Tuning an antibody interface against an actinomycete oxidoreductase

The target is an FAD-dependent pyridine nucleotide-disulfide oxidoreductase from Actinomycetes, and the sequence used here may be just one domain of it. The site is mostly helical, with a little strand and loop, and it mixes charged side chains with nonpolar ones.

Target sequence: MAVPVQDLRQLLDSAEPGAALVHVEGRYVVAGSAELDTPELRGALSVVTREELLERAGGQPVAERDLEEIAAALAAAVDNRGG

Starting antibody Fv, heavy and light variable domains: VH: EVQLVQSGAEVKKPGSSVKVSCKASGGSFKRYAISWVRQAPGQGLEWMGAIDNLFDVINYAQKFQGRVTITADESTSTAYMELSSLRSEDTAVYYCARARGFFSALDYWGQGTLVTVSS VL: NFMLTQPHSVSESPGKTVTISCTRSSGSISRDYVQWYQQRPGSAPTTVIYEDDKRPSGVPDRFSGSIDSSSNSASLTISGLKTEDEADYYCQSSDYSILTMVFGGGTKLTVL

Co-folded model of the target and the binder:
């Protein structure tokens, strides 16, 4: 399943504590740590945290081409169901 | 600073397997991908596969699919490449190399491991 | 899946400028970053250009990289050639759709 670059950009821009991109019921959601405990996100697959995304990117600003590379790697990780 | 140290040269018979190690030091092992690239005598560089430690992703070049296994041990900061069903044309120097991610430049290279496949 | 094609060899005199081409067979050269590696005999490769046109610390500014979308190619240019530049040079890019790296066939640079 492809990981949308816009969702990665939204994750980078998030101010929520513990923000992460998760996959649930065929969709991607950017959520903070408090939101992850809600029934709406029960069973969500963790894709990447904001901290991991920043670590891979080497900090901000992050070029669009770099996000495309990261999205491709994350899509493979999601297909492997978190390795 | 950053250093990749590979296991020593090996002489192997056709049909056997070889496992080459690549120990990383001087940086965070989990943050980076490790690629394996080989070079037959007098030939060019050939990408075999990589492991992305941060995202837990492994992928192989189609040519080696089914014969190569790449693994990593985070506790020892060591990546491994195992190539099975060896043939004489697998005689090559095998390099590990580090990148920030699967598609980034290979910024640090190991010293290379010569694997000779002969009867 | 695409290929990167380089000339097998190039030669030029000390002090002159040489350009090594790297042509992508399908898809745009601009889509994926191009890296260049130098390999001297008996040694591991080292990066001389990354992300199309950037130089790592310690690489002289007489090494430069460029992209030409019209010919679907990348180029490594070495000005002020020195005998120490005699080496094999490889371009490299990636195919994001299948998570692979692709190397060019390599170019032997001779400085005469």
């Amino acid at each position: 399943m492809a990981v949308p670059v816009q969702d990665l950009r939204q994750l980078l821009d998030s101010a929520e504590p513990g923000a992460a991109l998760v996959h649930v019921e065929g969709r991607y959601v950017v959520a903070g740590s408090a939101e992850l405990d809600t029934p709406e996100l029960r069973g969500a697959l963790s894709v990447v945290t904001r901290e991991e995304l920043l670590e891979r990117a080497g900090g901000q600003p992050v070029a669009e081409r770099d996000l495309e590379e990261i999205a491709a790697a994350l899509a493979a990780a999601v297909d492997n169901r978190g390795g | 600073e950053v250093q990749l140290v590979q296991s020593g040269a090996e002489v192997k018979k056709p049909g056997s397997s070889v496992k080459v190690s690549c120990k990383a030091s001087g940086g965070s092992f989990k943050r980076y991908a490790i690629s394996w690239v080989r070079q037959a005598p007098g030939q060019g560089l050939e990408w075999m596969g990589a492991i992305d430690n941060l995202f837990d992703v492994i992928n192989y070049a189609q040519k080696f699919q089914g014969r190569v296994t790449i693994t990593a041990d985070e506790s020892t900061s060591t990546a491994y490449m195992e190539l099975s069903s060896l043939r004489s044309e697998d005689t090559a120097v095998y390099y590990c190399a580090r990148a920030r991610g699967f598609f980034s430049a290979l910024d640090y290279w190991g010293q290379g491991t010569l694997v000779t496949v002969s009867s | 899946n695409f290929m990167l094609t380089q000339p097998h060899s190039v030669s030029e005199s000390p002090g002159k400028t040489v350009t090594i081409s790297c042509t992508r067979s399908s898809g745009s050269i601009s889509r994926d970053y191009v890296q260049w590696y130098q390999q001297r005999p008996g040694s591991a490769p080292t990066t001389v250009i990354y992300e199309d046109d950037k130089r790592p610390s310690g690489v002289p500014d007489r090494f430069s990289g460029s992209i030409d979308s019209s010919s679907n190619s990348a180029s490594l240019t070495i000005s002020g050639l020195k005998t120490e530049d005699e080496a094999d040079y490889y371009c490299q890019s990636s195919d994001y759709s299948i998570l692979t790296m692709v190397f060019g066939g390599g170019t032997k640079l001779t400085v005469l």

Every structure and every effect on binding described here is computed rather than measured. Residues are numbered sequentially along each chain, not by an antibody scheme. Antibody residues are marked heavy or light, and each candidate is made from the running best and compared with it.

1. The swaps heavy R31Y in CDR-H1 and heavy R100Y in CDR-H3 leave predicted affinity about the same. Heavy Y31 still lies against target E55 but has no charge to continue the arginine's salt bridge. Heavy Y100 keeps a backbone hydrogen bond to target R56 while losing the packing against it. Elsewhere, light Y96 loses its hydrogen bond to target E69. The contacts do not explain why these losses cost so little. The starting design remains the running best.

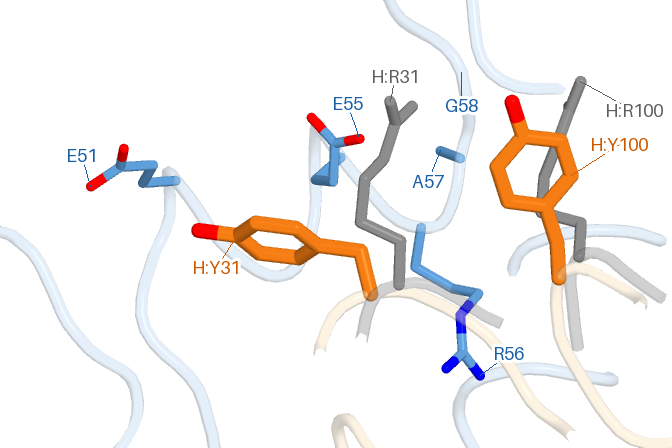
Heavy R31Y and R100Y near target E55, R56 and A57, with old side chains in gray, new ones in orange and target residues in blue. In every panel, a dashed line is a polar contact in that particular model; the text counts only contacts that most of the models share.

2. With heavy D52L and heavy L54I, both in CDR-H2, the modelled interface deteriorates sharply. Beforehand, heavy D52 forms a salt bridge with target R56, and heavy L54 rests against the same arginine. Afterwards, the antibody cannot be placed reliably, so its contacts are unknown. Removing the arginine's charge partner is a plausible cause, although the effects of the swaps cannot be separated. Neither is kept.

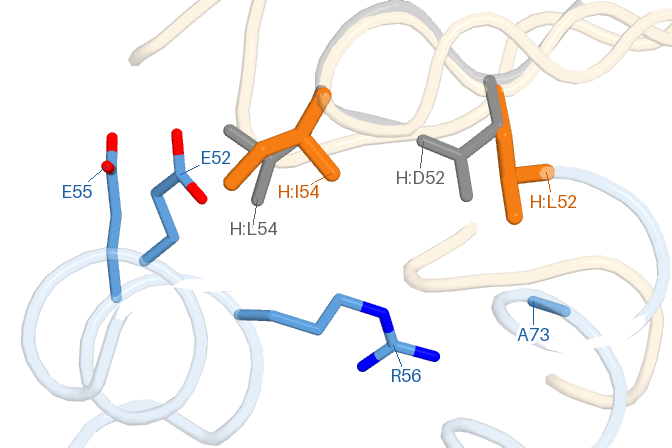
Heavy D52L and L54I with target E52, E55, R56 and A73.

3. Heavy G101E, in CDR-H3, is predicted to diminish binding greatly. The glycine only grazes target R56, and the glutamate version yields no trustworthy binding geometry. An acid beside an arginine can look attractive, but target D66 and E69 are also nearby, and glycine allows tight spaces and backbone shapes that other residues do not. Repulsion, crowding or loop strain could each be responsible. The glycine stays.

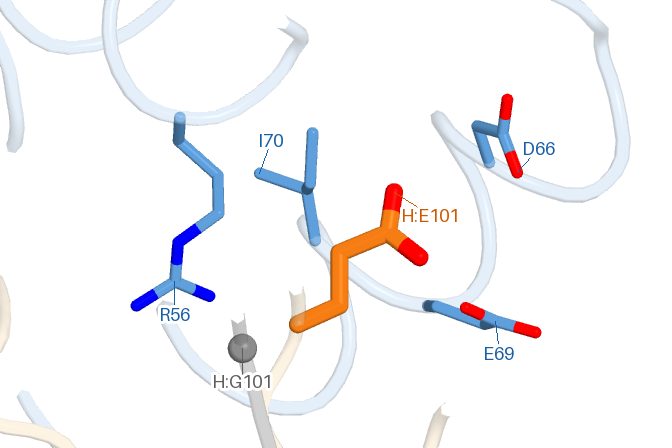
Heavy G101E with target R56, D66, E69 and I70.

4. This candidate pairs heavy L54Y with light Y96N in CDR-L3, and predicted affinity decreases. In the running best, heavy L54 touches target R56, while light Y96 lies against target E69 and hydrogen-bonds to it. The new complex is too uncertain to read. Tyrosine may be too bulky at the first position, or asparagine too short at the second, and both swaps are dropped.

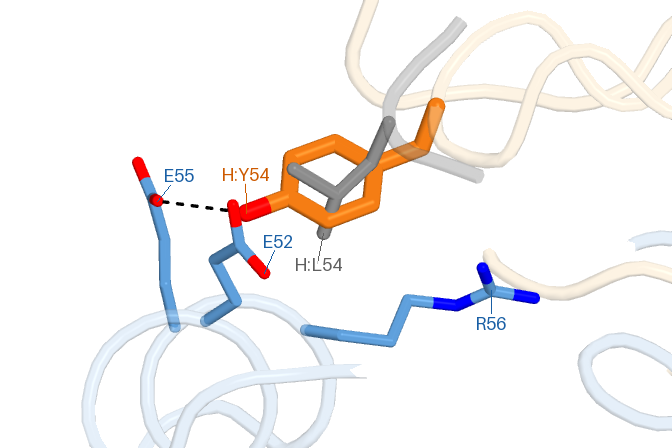
Heavy L54Y with target E52, E55 and R56.

5. Heavy R31I comes together with light R31Y in CDR-L1, and the modelled interface improves. Heavy position 31 gives up its salt bridge with target E55, but the isoleucine nestles against target E52, E55 and R56 and adds a backbone hydrogen bond to the last. Heavy S28 and Y32 now hydrogen-bond to target E55, which may make up for the lost charge pair. Light R31 only brushes target R65, and its replacement has no steady contact. The contacts point toward the heavy swap, but this candidate alone cannot assign credit. Both swaps enter the running best.

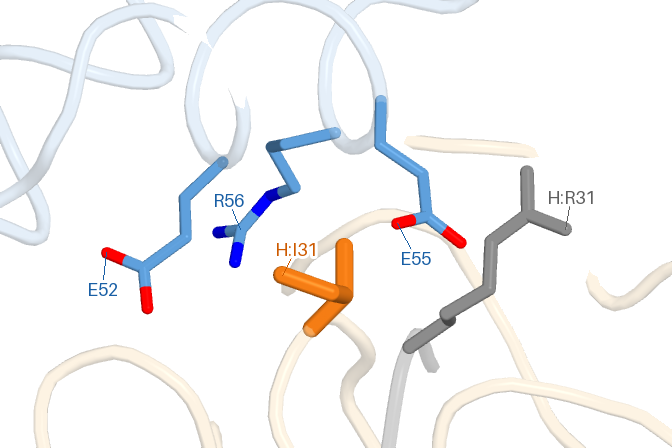
Heavy R31I with target E52, E55 and R56.

6. Heavy I31R restores the original arginine and is predicted to diminish binding. Packing shrinks to target E55 alone, the backbone hydrogen bond to target R56 disappears, and heavy S28 and Y32 lose their bonds to target E55. Because light Y31 is unchanged, this reversal isolates a benefit of heavy I31, which is retained. Charged residues have nonpolar stems, and a compact side chain fitted among them appears to serve better here than an opposite charge.

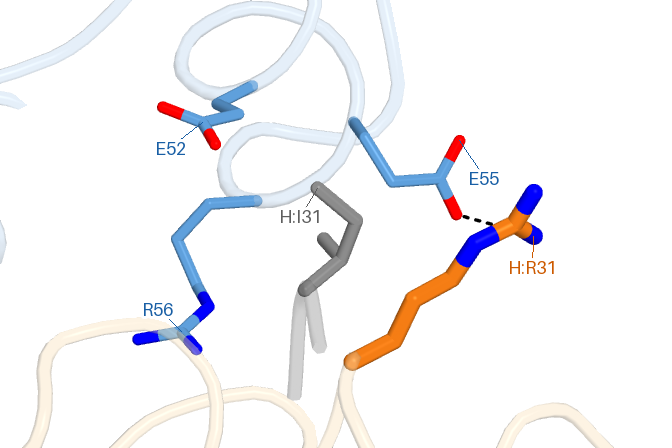
Heavy I31R with target E52, E55 and R56.

7. After heavy D107L, at the base of CDR-H3, predicted affinity is essentially unchanged. Neither aspartate nor leucine makes lasting contact with the target, which probably explains why removing a charge matters so little. Farther away, light Y33 gains packing with target D66, and heavy L54 loses touch with target V48. The swap is not carried forward.

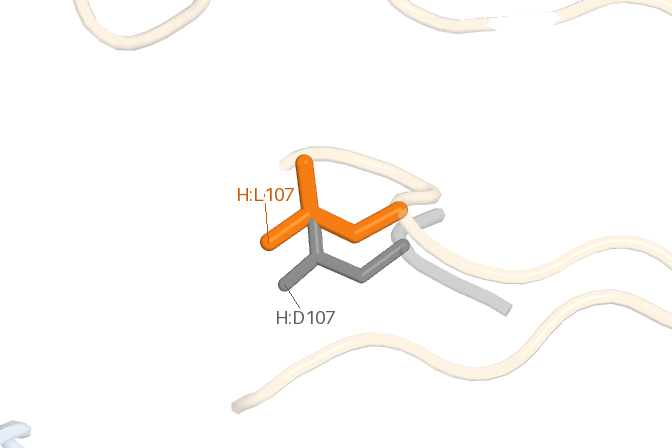
Heavy D107L, with no target residue close enough to be drawn.

8. Light Y33E, in CDR-L1, leaves the modelled interface about as good as before. The tyrosine lies against target R65 and E69 and hydrogen-bonds to target D66. Glutamate makes a salt bridge with target R65, but it loses that hydrogen bond and brings a negative charge close to target E69. Gains and losses seem to cancel on this patch of mixed charge, and the running best stands.

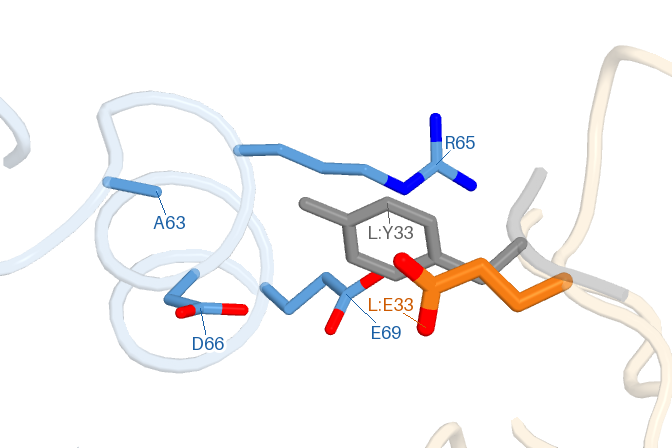
Light Y33E with target R65, D66 and E69.

9. With heavy R100T, predicted affinity decreases. In the running best, the arginine side chain hydrogen-bonds to the backbone of target E55 and R56 and lies along target R56 and A57. Threonine retains only the bond from its own backbone to target R56, probably because it is too short to replace the rest. Tyrosine is tolerated here in candidate 1, but alongside another swap and in a design where the arginine lacks those side-chain bonds. Heavy R100 stays.

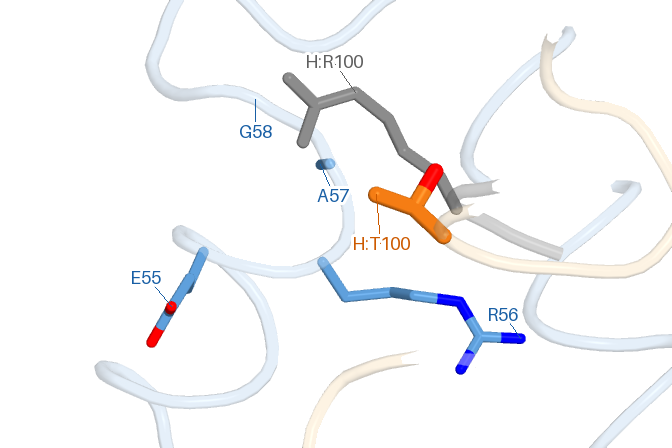
Heavy R100T with target E55, R56, A57 and G58.

10. Heavy D52E makes the modelled interface deteriorate severely. The aspartate pairs with target R56, whereas the glutamate candidate has no dependable placement on the target. The charge is the same and the side chain is just one carbon longer, so this position seems to require exact geometry. That reading also fits candidate 2, which puts leucine here. The aspartate is kept.

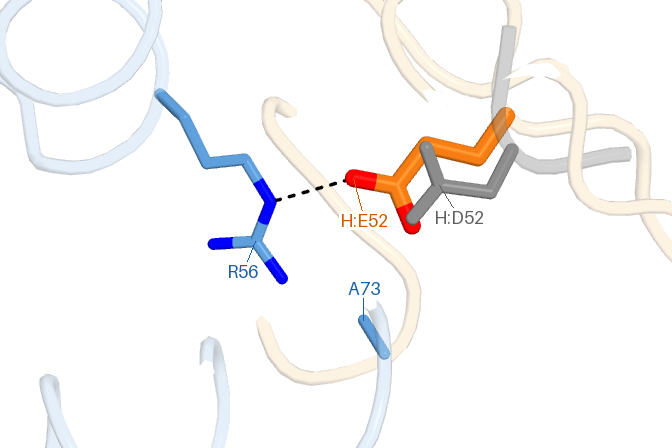
Heavy D52E with target R56 and A73.

11. Light Y33R is predicted to boost binding. Like the tyrosine, the arginine rests against target R65, now with like charges close together. It also forms salt bridges with target D66 and E69, where tyrosine offers only a hydrogen bond and packing. In addition, light Y96 gains a hydrogen bond to the backbone of target E68. Set beside the neutral result for glutamate, this suggests that pairing with the patch's acids is worth more than pairing with its arginine. This candidate becomes the running best.

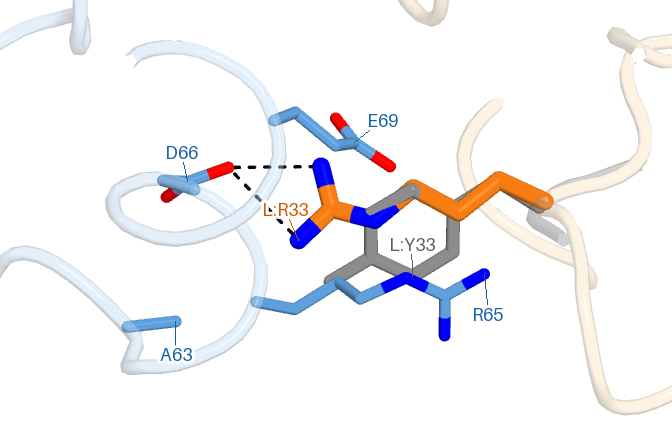
Light Y33R with target R65, D66 and E69.

12. Heavy V57L, in CDR-H2, has little effect on predicted affinity. Valine covers target A76 and A77, and the longer leucine also reaches target A73. Meanwhile, heavy R100 gains a hydrogen bond to the backbone of target E55, and heavy Y32 loses its bond to that residue. This alanine-rich surface appears to accept either aliphatic side chain, with no clear reward for extra reach. Valine remains.

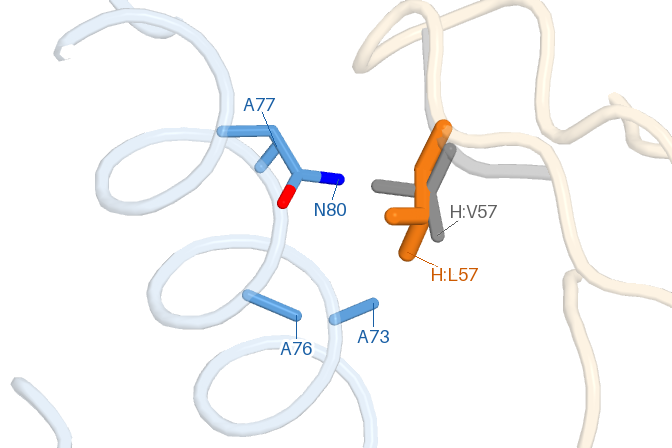
Heavy V57L with target A73, A76 and A77.

13. When heavy L54M is introduced, the modelled interface deteriorates. Leucine and methionine both touch target V48, E52 and R56, so the contacts do not explain the difference. The branched, less flexible leucine may simply fit better. The candidates with isoleucine or tyrosine here also fare poorly, though each carries a second swap. Leucine is retained.

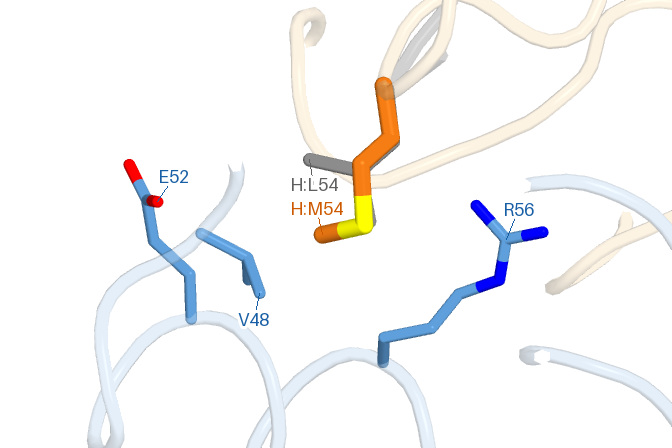
Heavy L54M with target V48, E52 and R56.

14. Heavy R100T, now in a design containing light R33, is again predicted to diminish binding. Threonine preserves its backbone hydrogen bond to target R56 but loses the arginine's bond to that residue's backbone, along with the packing against target R56 and A57. Heavy Y32 and L54 lose contacts too, and some new CDR-L3 packing apparently does not compensate. The repeat supports the idea that arginine's reach matters, and the swap is discarded.

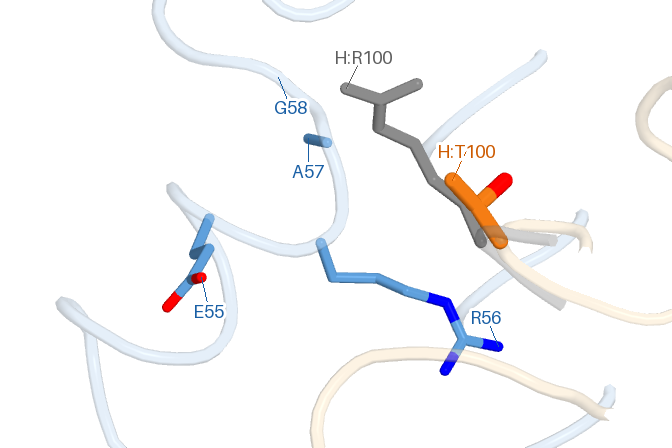
Heavy R100T beside target E55, R56, A57 and G58.

15. With light Y96F, predicted affinity holds roughly level. The tyrosine hydrogen-bonds to the backbone of target E68 and touches target A72. Phenylalanine lacks the hydroxyl and loses the bond, but its ring lies across target E68, E69 and A72. The ring may therefore matter more than the hydroxyl, a view compatible with the decline in candidate 4, where asparagine is one of the swaps. The running best keeps its tyrosine.

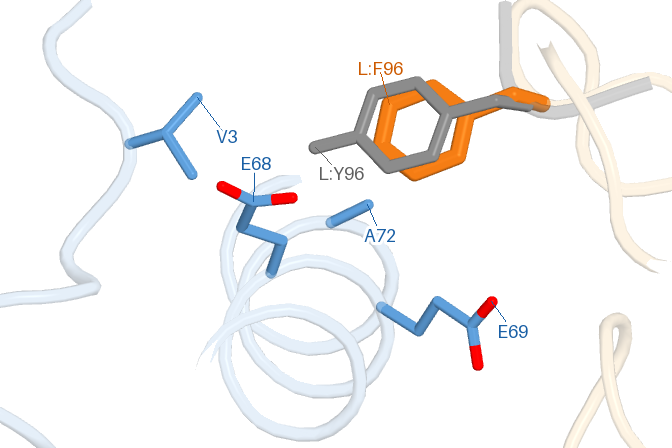
Light Y96F with target V3, E68, E69 and A72.

The best design overall is candidate 11, which carries heavy R31I, light R31Y and light Y33R. It is predicted to bind far better than the starting antibody, with moderate confidence in the modelled interface.

Final sequence: VH: EVQLVQSGAEVKKPGSSVKVSCKASGGSFKIYAISWVRQAPGQGLEWMGAIDNLFDVINYAQKFQGRVTITADESTSTAYMELSSLRSEDTAVYYCARARGFFSALDYWGQGTLVTVSS VL: NFMLTQPHSVSESPGKTVTISCTRSSGSISYDRVQWYQQRPGSAPTTVIYEDDKRPSGVPDRFSGSIDSSSNSASLTISGLKTEDEADYYCQSSDYSILTMVFGGGTKLTVL

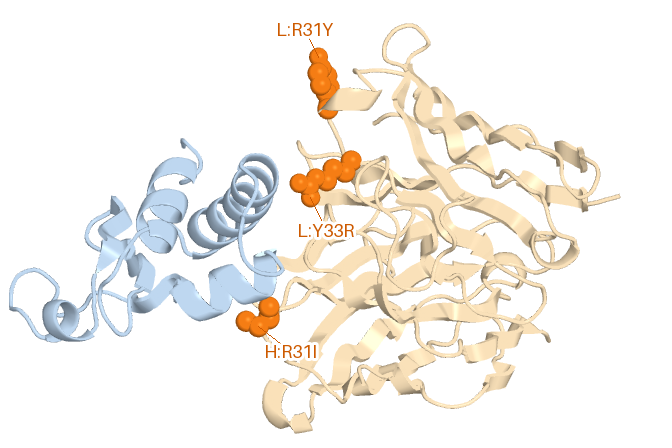
The whole final complex, with the target in pale blue, the antibody in pale orange and the side chains that differ from the start as orange spheres.

The predictions favor a binder that surrounds target R56 with closely fitted heavy-chain residues: a short acid at heavy 52, isoleucine at heavy 31, leucine at heavy 54, and an arginine at heavy 100 that reaches the target backbone. Beside them, heavy S28 and Y32 hydrogen-bond to target E55, and heavy K30 pairs with target E52. The aromatic heavy F55, which no candidate varies, covers the nonpolar target V47, I70, A73 and L74, while valine or leucine at heavy 57 suits the neighboring alanines.

On the light chain, the predictions favor arginine at position 33, facing target D66 and E69, and accept either tyrosine or phenylalanine at position 96. Light Y31 makes a backbone hydrogen bond to target R65 in the final model, but the value of its side chain is unresolved. The changes to avoid are lengthening heavy D52, putting glutamate in place of heavy G101, shortening heavy R100 to threonine, returning heavy I31 to arginine and replacing heavy L54. Around target R56, even a conservative swap can diminish predicted binding.